# Substitutions in a nanobody against a nucleotidyltransferase domain protein

The target is a polymerase beta nucleotidyltransferase domain-containing protein from unclassified Candidatus Dependentiae.

Target sequence: MHCSIKMETKMLKNIDEKTKKKIIDLISVILPEAQIYLFGSRARQDFRQSSDIDIALNTGEMIDFGIMLEIKDVLNATNIPQKIDVVDMNLISKEMRAEIEAEGILWKK

Starting nanobody (VHH), numbered sequentially along the chain: DVQLQESGGGLVQAGGSLRLSCAASGSANFGRPGGWWRQAPGKEREFVARIGRSGKRELADSVKGRFTISIDSAENTLALQMNRLKPEDTAVYYCFAISGDAYWGQGTQVTVSS

Structure prediction before any mutation:
């Protein structure tokens, strides 16, 4: 009984493919060179359907603040019901970067 | 739903001008952000210009003062006016727009001869 509850939680889909594709496409027309990771509870398979979608971007250097605002603004204008949080991997804490490197799911190289 | 079609590319001598146009069909308004990227042979795609959701225009440093970006709402088109062209501007130019989803055009070749 305890094991089957854990397996069901681990087998939950982290995000549907249409939503994943839309997020990738919207970011990519603004910043096509960015690597895109899913992280946080959805990447750990420890989430609810209402959980935030946590996205990390990596270009190898700090992303221009205006570009980050444009990406966030575009994503917030969608009809995707979950809150989408976007971070720059080159501006986050060492702890959060380590989390993403260990547990993040690469969506786009 | 939305389709983007570029036009206005071609061959031009250095110092010359070209005007690229990107027509949007399947939408009442040209999407924002809307803009241009370019790709030269053997190089990664390079940002050229965009009009953001707020209407703010941004241009790459390499084209500032030479290129101008605008939307013609009456014709539902995005334009890139390219002046004082250099051989380094030779590339395929792609328009993009966000209108709900993200869309790309198929590209138009610009070749600048010395």
């Amino acid at each position: 009984m305890h094991c089957s509850i854990k397996m069901e939680t681990k087998m939950l889909k982290n995000i549907d493919e249409k939503t994943k594709k839309k997020i990738i496409d919207l970011i990519s027309v603004i910043l096509p060179e960015a690597q895109i990771y899913l992280f946080g509870s959805r990447a750990r398979q420890d989430f609810r359907q209402s959980s935030d979608i946590d996205i990390a971007l990596n270009t190898g250097e700090m992303i221009d603040f205006g570009i980050m605002l444009e990406i966030k603004d575009v994503l917030n204008a969608t009809n995707i019901p979950q809150k989408i949080d976007v971070v720059d991997m080159n501006l986050i804490s060492k702890e959060m970067r380590a989390e993403i490197e260990a547990e993040g799911i690469l969506w786009k190289k | 739903d939305v389709q983007l079609q570029e036009s206005g590319g071609g061959l031009v001598q250095a110092g010359g001008s070209l005007r690229l146009s990107c027509a949007a069909s399947g939408s009442a308004n040209f999407g924002r952000p809307g803009g241009w990227w370019r790709q030269a042979p053997g190089k990664e795609r390079e940002f050229v210009a965009r009009i953001g959701r707020s209407g703010k225009r941004e241009l790459a440093d390499s084209v500032k003062g030479r290129f101008t970006i605008s939307i013609d709402s009456a014709e539902n088109t995005l334009a890139l006016q390219m002046n004082r062209l250099k051989p380094e501007d030779t590339a395929v130019y792609y328009c993009f727009a966000i209108s709900g989803d993200a869309y790309w055009g198929q590209g138009t070749q610009v070749t600048v001869s010395s």

All structures and binding changes here are computed predictions for each variant, not measurements.

## Trial 1: G52P

Binder Gly52, in CDR2, only grazes target Glu70. Once G52P is introduced, the nanobody is predicted to become a far weaker binder, so the starting design remains the template on which the next variant is built.

The variant has no reliable placement on the target. Proline restricts backbone angles that glycine allows, which the loop may not tolerate in this sequence context.

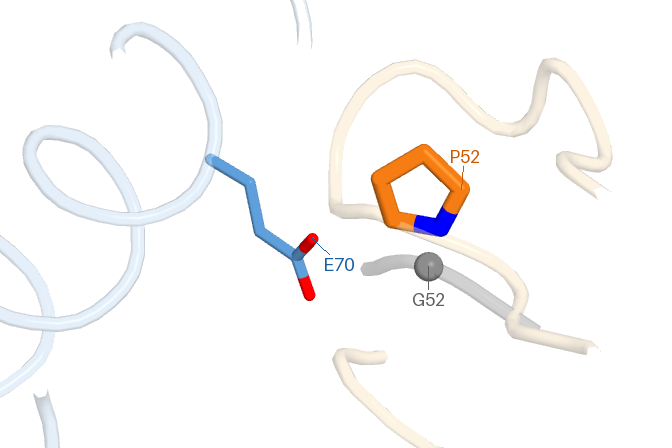
G52P beside target Glu70, with the old residue in gray, the new one in orange and the target in blue. Here and below, any dashes link polar atoms that lie close in one sampled model; the discussion ignores those that don't recur across predictions.

## Trial 2: A28I+R53P+G100A

Binder Ala28 (CDR1) has no steady contact, and Gly100 (CDR3) brushes target Lys22 and Leu26. Binder Arg53 (CDR2) makes a backbone hydrogen bond to target Glu70, forms a salt bridge with Asp73 and rests against Val74. In this binder, A28I+R53P+G100A sharply reduces predicted binding and is dropped.

No dependable pose emerges. Proline lacks an amide hydrogen and could disrupt the backbone bond, but the three substitutions cannot be judged separately.

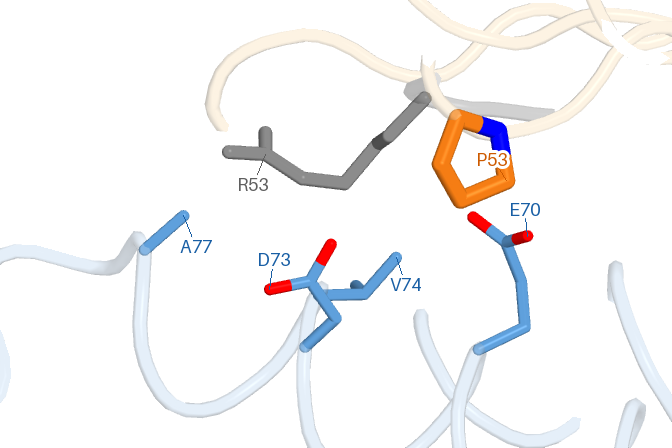
R53P laid onto the template's pose, with target Glu70, Asp73, Val74 and Ala77.

## Trial 3: A102L

Binder Ala102, in CDR3, sits against the target's helical residues Asp25, Leu26 and Val29. Assuming the binder acquires A102L, the complex is expected to be more stable, and this variant becomes the template.

Leu102 touches target Asp25 and Val29. Elsewhere, binder Arg50 gains packing and a hydrogen bond to the backbone of target Ile30, while binder Trp37 loses its hydrogen bond to target Val29 and binder Arg53 leaves target Val74. The larger side chain may seat the interface a little differently.

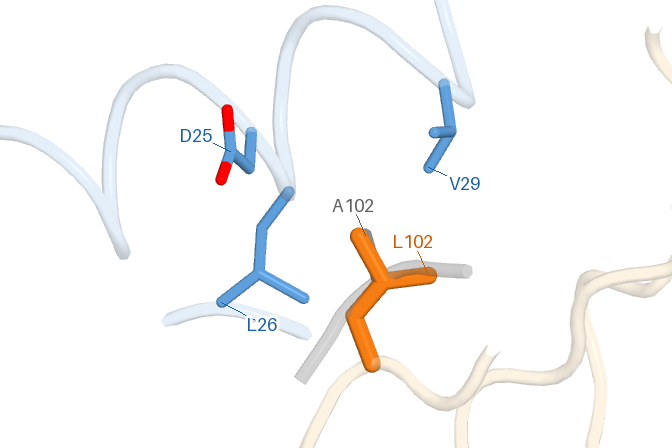
A102L with target Asp25, Leu26 and Val29.

## Trial 4: R53V+F96M+L102I

Binder Arg53 contacts target Glu70 and Asp73. In CDR3, Phe96 touches target Val29, and Leu102 touches target Asp25 and Val29. With R53V+F96M+L102I introduced, the nanobody becomes a much weaker binder in the prediction, and the template stays.

Val53 lies against target Glu70 without the backbone hydrogen bond. Met96 keeps target Val29, Ile102 adds target Leu26, and binder Lys56 gains a salt bridge to target Asp64. The lost bond or a poorer fit may outweigh these additions, though no single cause is isolated.

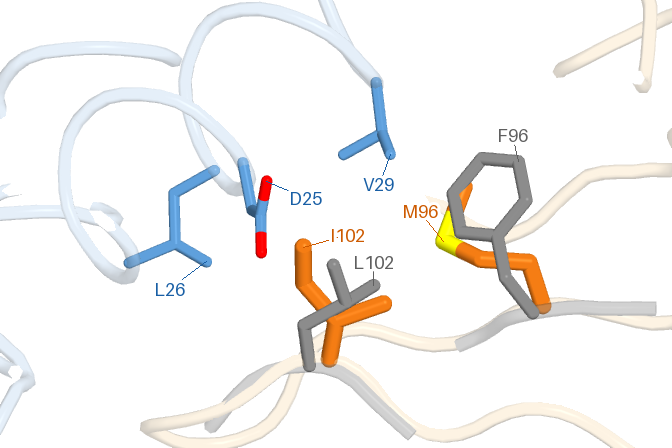
L102I and F96M with target Asp25, Leu26 and Val29.

## Trial 5: P33S+R50P+D101Y

Binder Pro33 (CDR1) lies against target Ile30, Glu70 and Val74. Binder Arg50 (CDR2) bonds to the backbone of target Ile30, and binder Asp101 (CDR3) forms a salt bridge with target Lys22. Here, P33S+R50P+D101Y greatly reduces modelled binding and is not kept.

The placement is too uncertain to read contacts from. Two polar interactions lose their side chains at once, and either loss could matter, as could moving a proline.

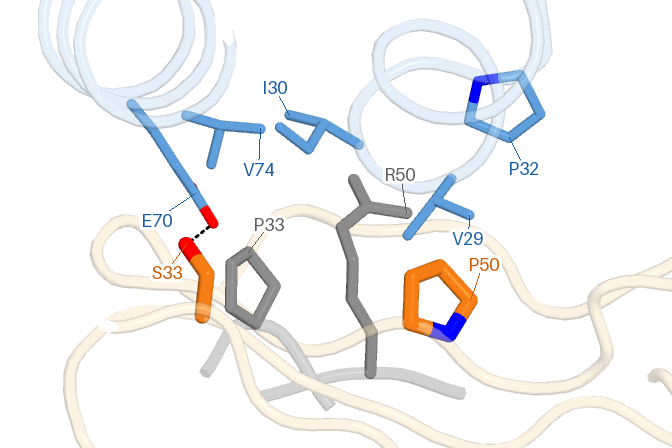
P33S and R50P with target Val29, Ile30, Pro32, Glu70 and Val74.

## Trial 6: D101L

Binder Asp101 pairs its negative charge with target Lys22. If the binder acquires D101L, the complex is predicted to be less stable, so aspartate stays.

Leu101 hardly reaches the lysine. Leucine is similar in shape but uncharged, which points to the lost salt bridge as the cause.

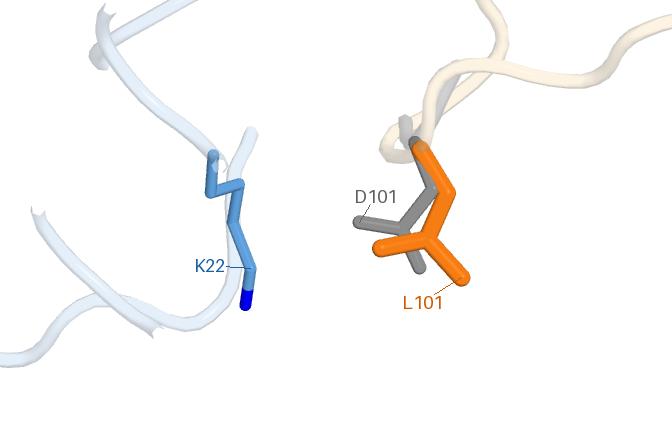
D101L with target Lys22.

## Trial 7: R53Y

Binder Arg53 bonds through its backbone to target Glu70 and leans on Asp73. Once R53Y is introduced, the nanobody is predicted to bind neither more tightly nor more weakly. The template keeps arginine.

Tyr53 preserves the backbone bond and packs against target Glu70 in place of Asp73. The main chain may matter more here than the positive charge.

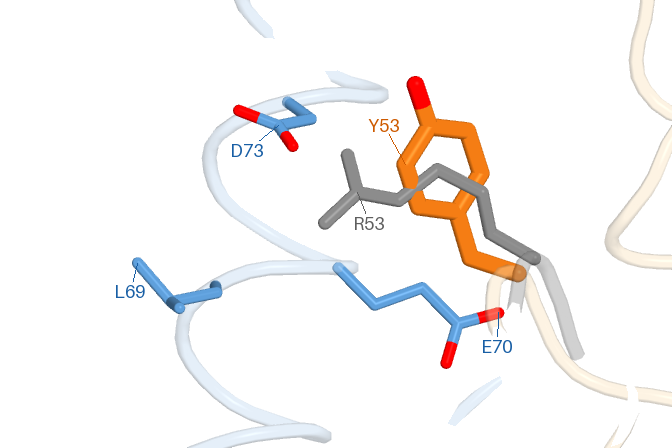
R53Y with target Leu69, Glu70 and Asp73.

## Trial 8: L102M

Binder Leu102 rests on target Asp25 and Val29. In this binder, L102M strongly reduces predicted binding, and leucine is retained.

Met102 touches both residues and target Leu26 as well, so the contacts do not explain the drop. Possibly the flexible, unbranched methionine fits the helix less snugly.

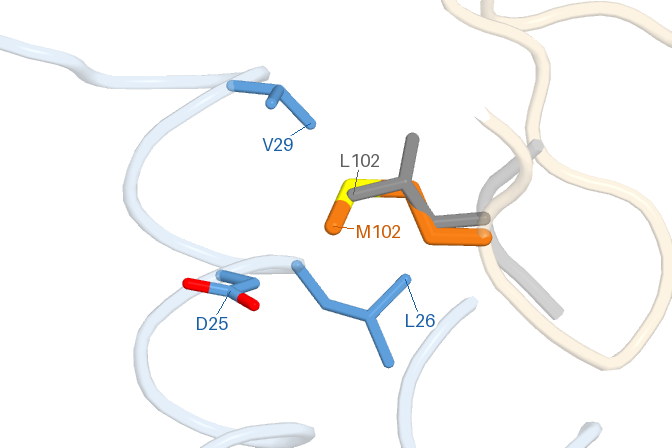
L102M with target Asp25, Leu26 and Val29.

## Trial 9: R50G

Binder Arg50 packs against target Ile30 and hydrogen-bonds to its backbone. Assuming the binder acquires R50G, the modelled complex will be far less stable, so the template is unchanged.

The variant finds no convincing pose. Glycine removes the whole side chain and loosens the backbone, suggesting that Arg50 anchors the interface, supports CDR2, or both.

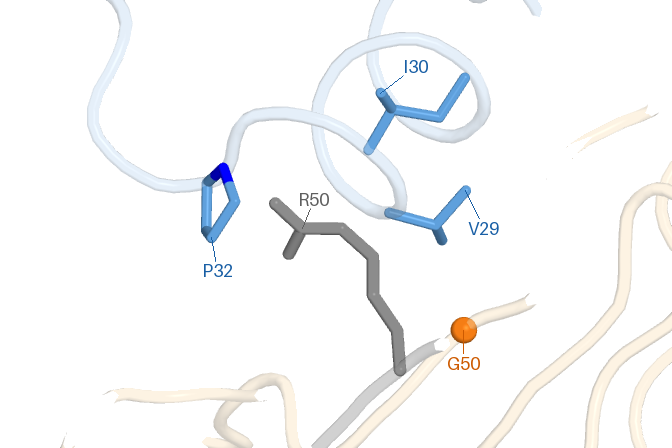
R50G with target Val29, Ile30 and Pro32.

## Trial 10: E58Y

Binder Glu58, in CDR2, makes no lasting contact with the target. With E58Y in place, the nanobody is predicted to become a tighter binder, and the substitution is carried forward.

Tyr58 packs against target Ile67. The gain could come from covering that hydrophobic side chain, or from removing a negative charge near a target region that carries Asp64 and Glu70.

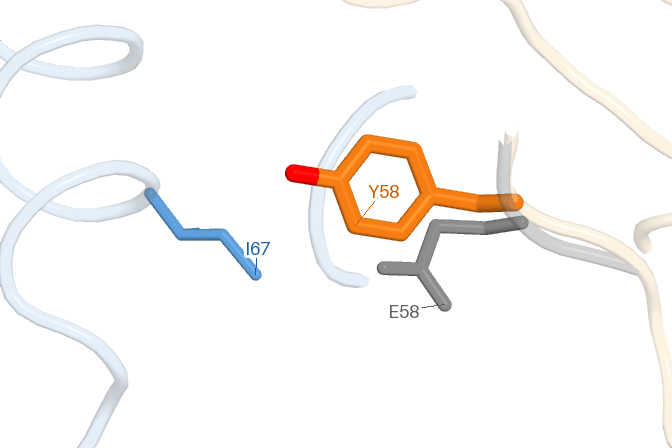
E58Y with target Ile67.

## Trial 11: R32H

Binder Arg32, in CDR1, has no steady partner on the target. In this template, R32H leaves computed binding about the same and is not adopted.

His32 also stays clear of the target, which probably explains the indifference.

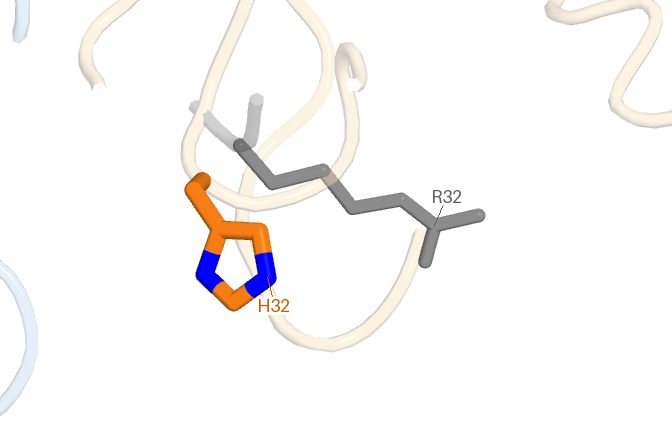
R32H, with no target residue close enough to be drawn.

## Trial 12: Y58I

Binder Tyr58 lies against target Ile67. Should the binder acquire Y58I, the complex is expected to be about as stable as before. Tyrosine stays in the template.

Ile58 makes no consistent target contact, yet does about as well. The earlier gain at this position may therefore owe more to losing glutamate than to packing the ring.

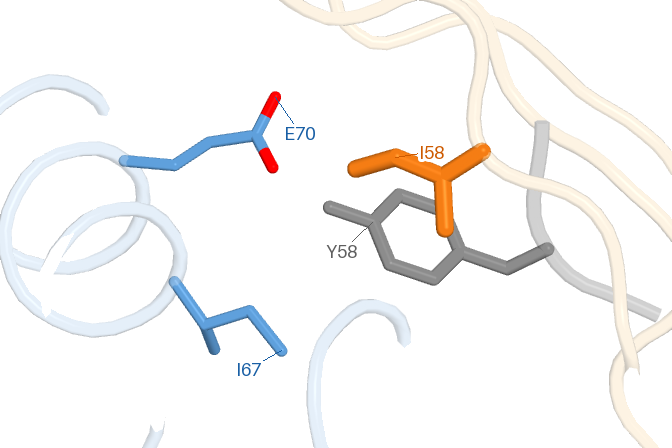
Y58I with target Ile67 and Glu70.

## Trial 13: R50F+F96D+D101E

Binder Arg50, Phe96 and Asp101 engage target Ile30, Val29 and Lys22, respectively. Once R50F+F96D+D101E is introduced, predicted binding becomes far weaker, and the set is discarded.

The pose shifts. Phe50 meets target Leu26, Val29 and Val74, Asp96 takes over the salt bridge to target Lys22, and Glu101 only skims target Asn79. Binder Phe47 and Tyr58 move onto target Val29, while binder Trp37 leaves target Pro32. The new contacts apparently cannot replace the old arrangement, though the blame cannot be assigned to one substitution.

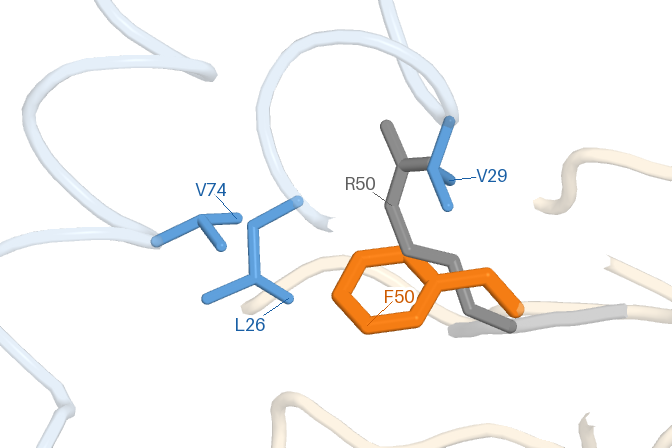
R50F, with the old binder laid onto the new pose, beside target Leu26, Val29 and Val74.

## Trial 14: L102P

In the current template, binder Leu102 touches target Asp25, Leu26 and Val29. Here, L102P reduces predicted binding by a large margin, so leucine remains.

Pro102 keeps only target Leu26, although binder Ile98 picks up target Val29. Proline probably covers too little of the helix and may also distort CDR3.

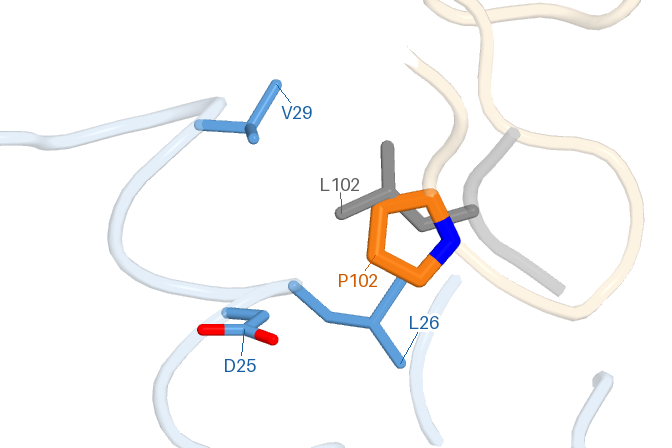
L102P with target Asp25, Leu26 and Val29.

## Trial 15: P33T

Binder Pro33 sits among target Ile30, Glu70 and Val74. Assuming the binder acquires P33T, the complex is predicted to be more stable, and this becomes the template.

Thr33 trades that packing for a hydrogen bond to target Glu70, which proline cannot donate. Its neighbour Arg32 now forms a salt bridge with target Asp73 and packs against Asp73 and Ala77. Both changes plausibly suit this acidic helix face.

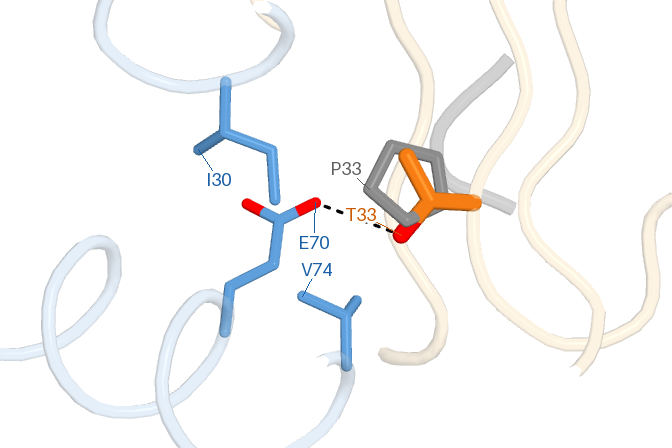
P33T with target Ile30, Glu70 and Val74.

## Trial 16: A28I+G34T+G52P

Binder Ala28 and Gly34, in CDR1, have no steady contacts, and binder Gly52 just brushes target Glu70. Once A28I+G34T+G52P is introduced, the nanobody is predicted to bind more tightly, and all three join the template.

Pro52 packs against target Glu70, while Ile28 and Thr34 remain without steady partners. Binder Thr33 gains packing with target Ile30 and Glu70, as binder Arg32 and Ile98 lose packing with target Asp73 and Ile30, respectively. G52P alone was very damaging in trial 1, so its effect seems to depend on the accompanying or earlier substitutions. None of the three can take sole credit.

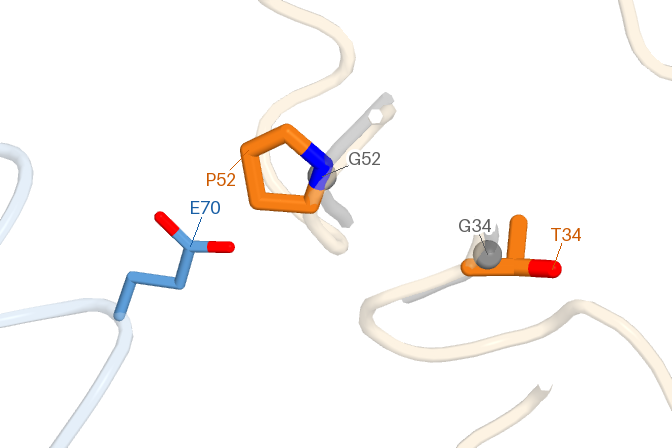
G52P and G34T with target Glu70.

## Trial 17: F96L

Binder Phe96 rests against target Val29. In this binder, F96L reduces predicted binding, and phenylalanine is kept.

Leu96 still touches the valine, and binder Arg53 and Leu102 gain some packing. However, binder Arg50 loses its hydrogen bond to target Ile30, binder Thr33 leaves that residue, and binder Trp37 leaves target Pro32. The aromatic ring may help hold these neighbours in position.

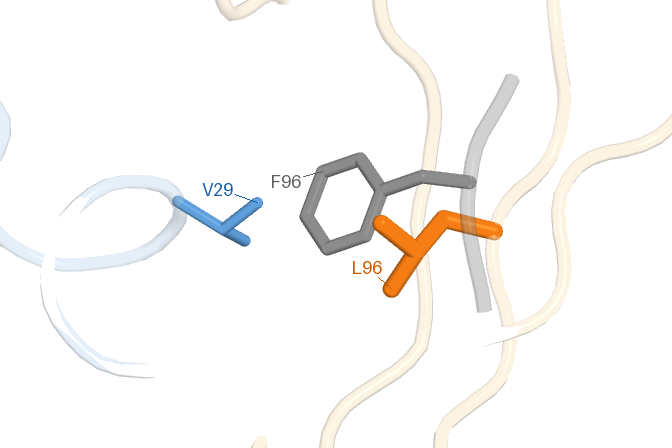
F96L with target Val29.

## What this target wants from a binder

The best design comes from trial 16. It carries A28I+P33T+G34T+G52P+E58Y+A102L and is predicted to bind far better than the start, with a confidently modelled interface.

Final sequence: DVQLQESGGGLVQAGGSLRLSCAASGSINFGRTTGWWRQAPGKEREFVARIPRSGKRYLADSVKGRFTISIDSAENTLALQMNRLKPEDTAVYYCFAISGDLYWGQGTQVTVSS

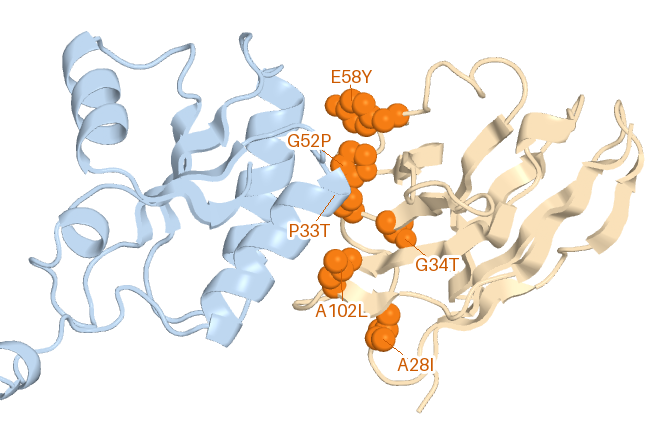
The whole final complex, with the target in pale blue, the binder in pale orange and the side chains that differ from the start as orange spheres.

The predictions favor hydrophobic cover over target Leu26, Val29 and Val74, supplied by binder Phe96, Ile98 and Leu102 together with framework Trp37 and Trp104. Shape matters: phenylalanine beats leucine at 96, and leucine beats alanine, methionine and proline at 102.

Around that patch, they favor polar partners. Binder Asp101 pairs with target Lys22, and binder Arg50 bonds to the backbone of target Ile30 and, in the final design, pairs with target Glu70. Binder Thr33 also bonds to that glutamate, while binder Arg32 and Arg53 meet target Asp73. Position 53 tolerates tyrosine in an earlier template, and 58 does better with uncharged tyrosine or isoleucine than with glutamate.

The predictions argue against stripping the side chain from binder position 50, removing the charge at 101, or treating hydrophobic residues in CDR3 as interchangeable. They support proline at 52 only alongside the other substitutions in the final design.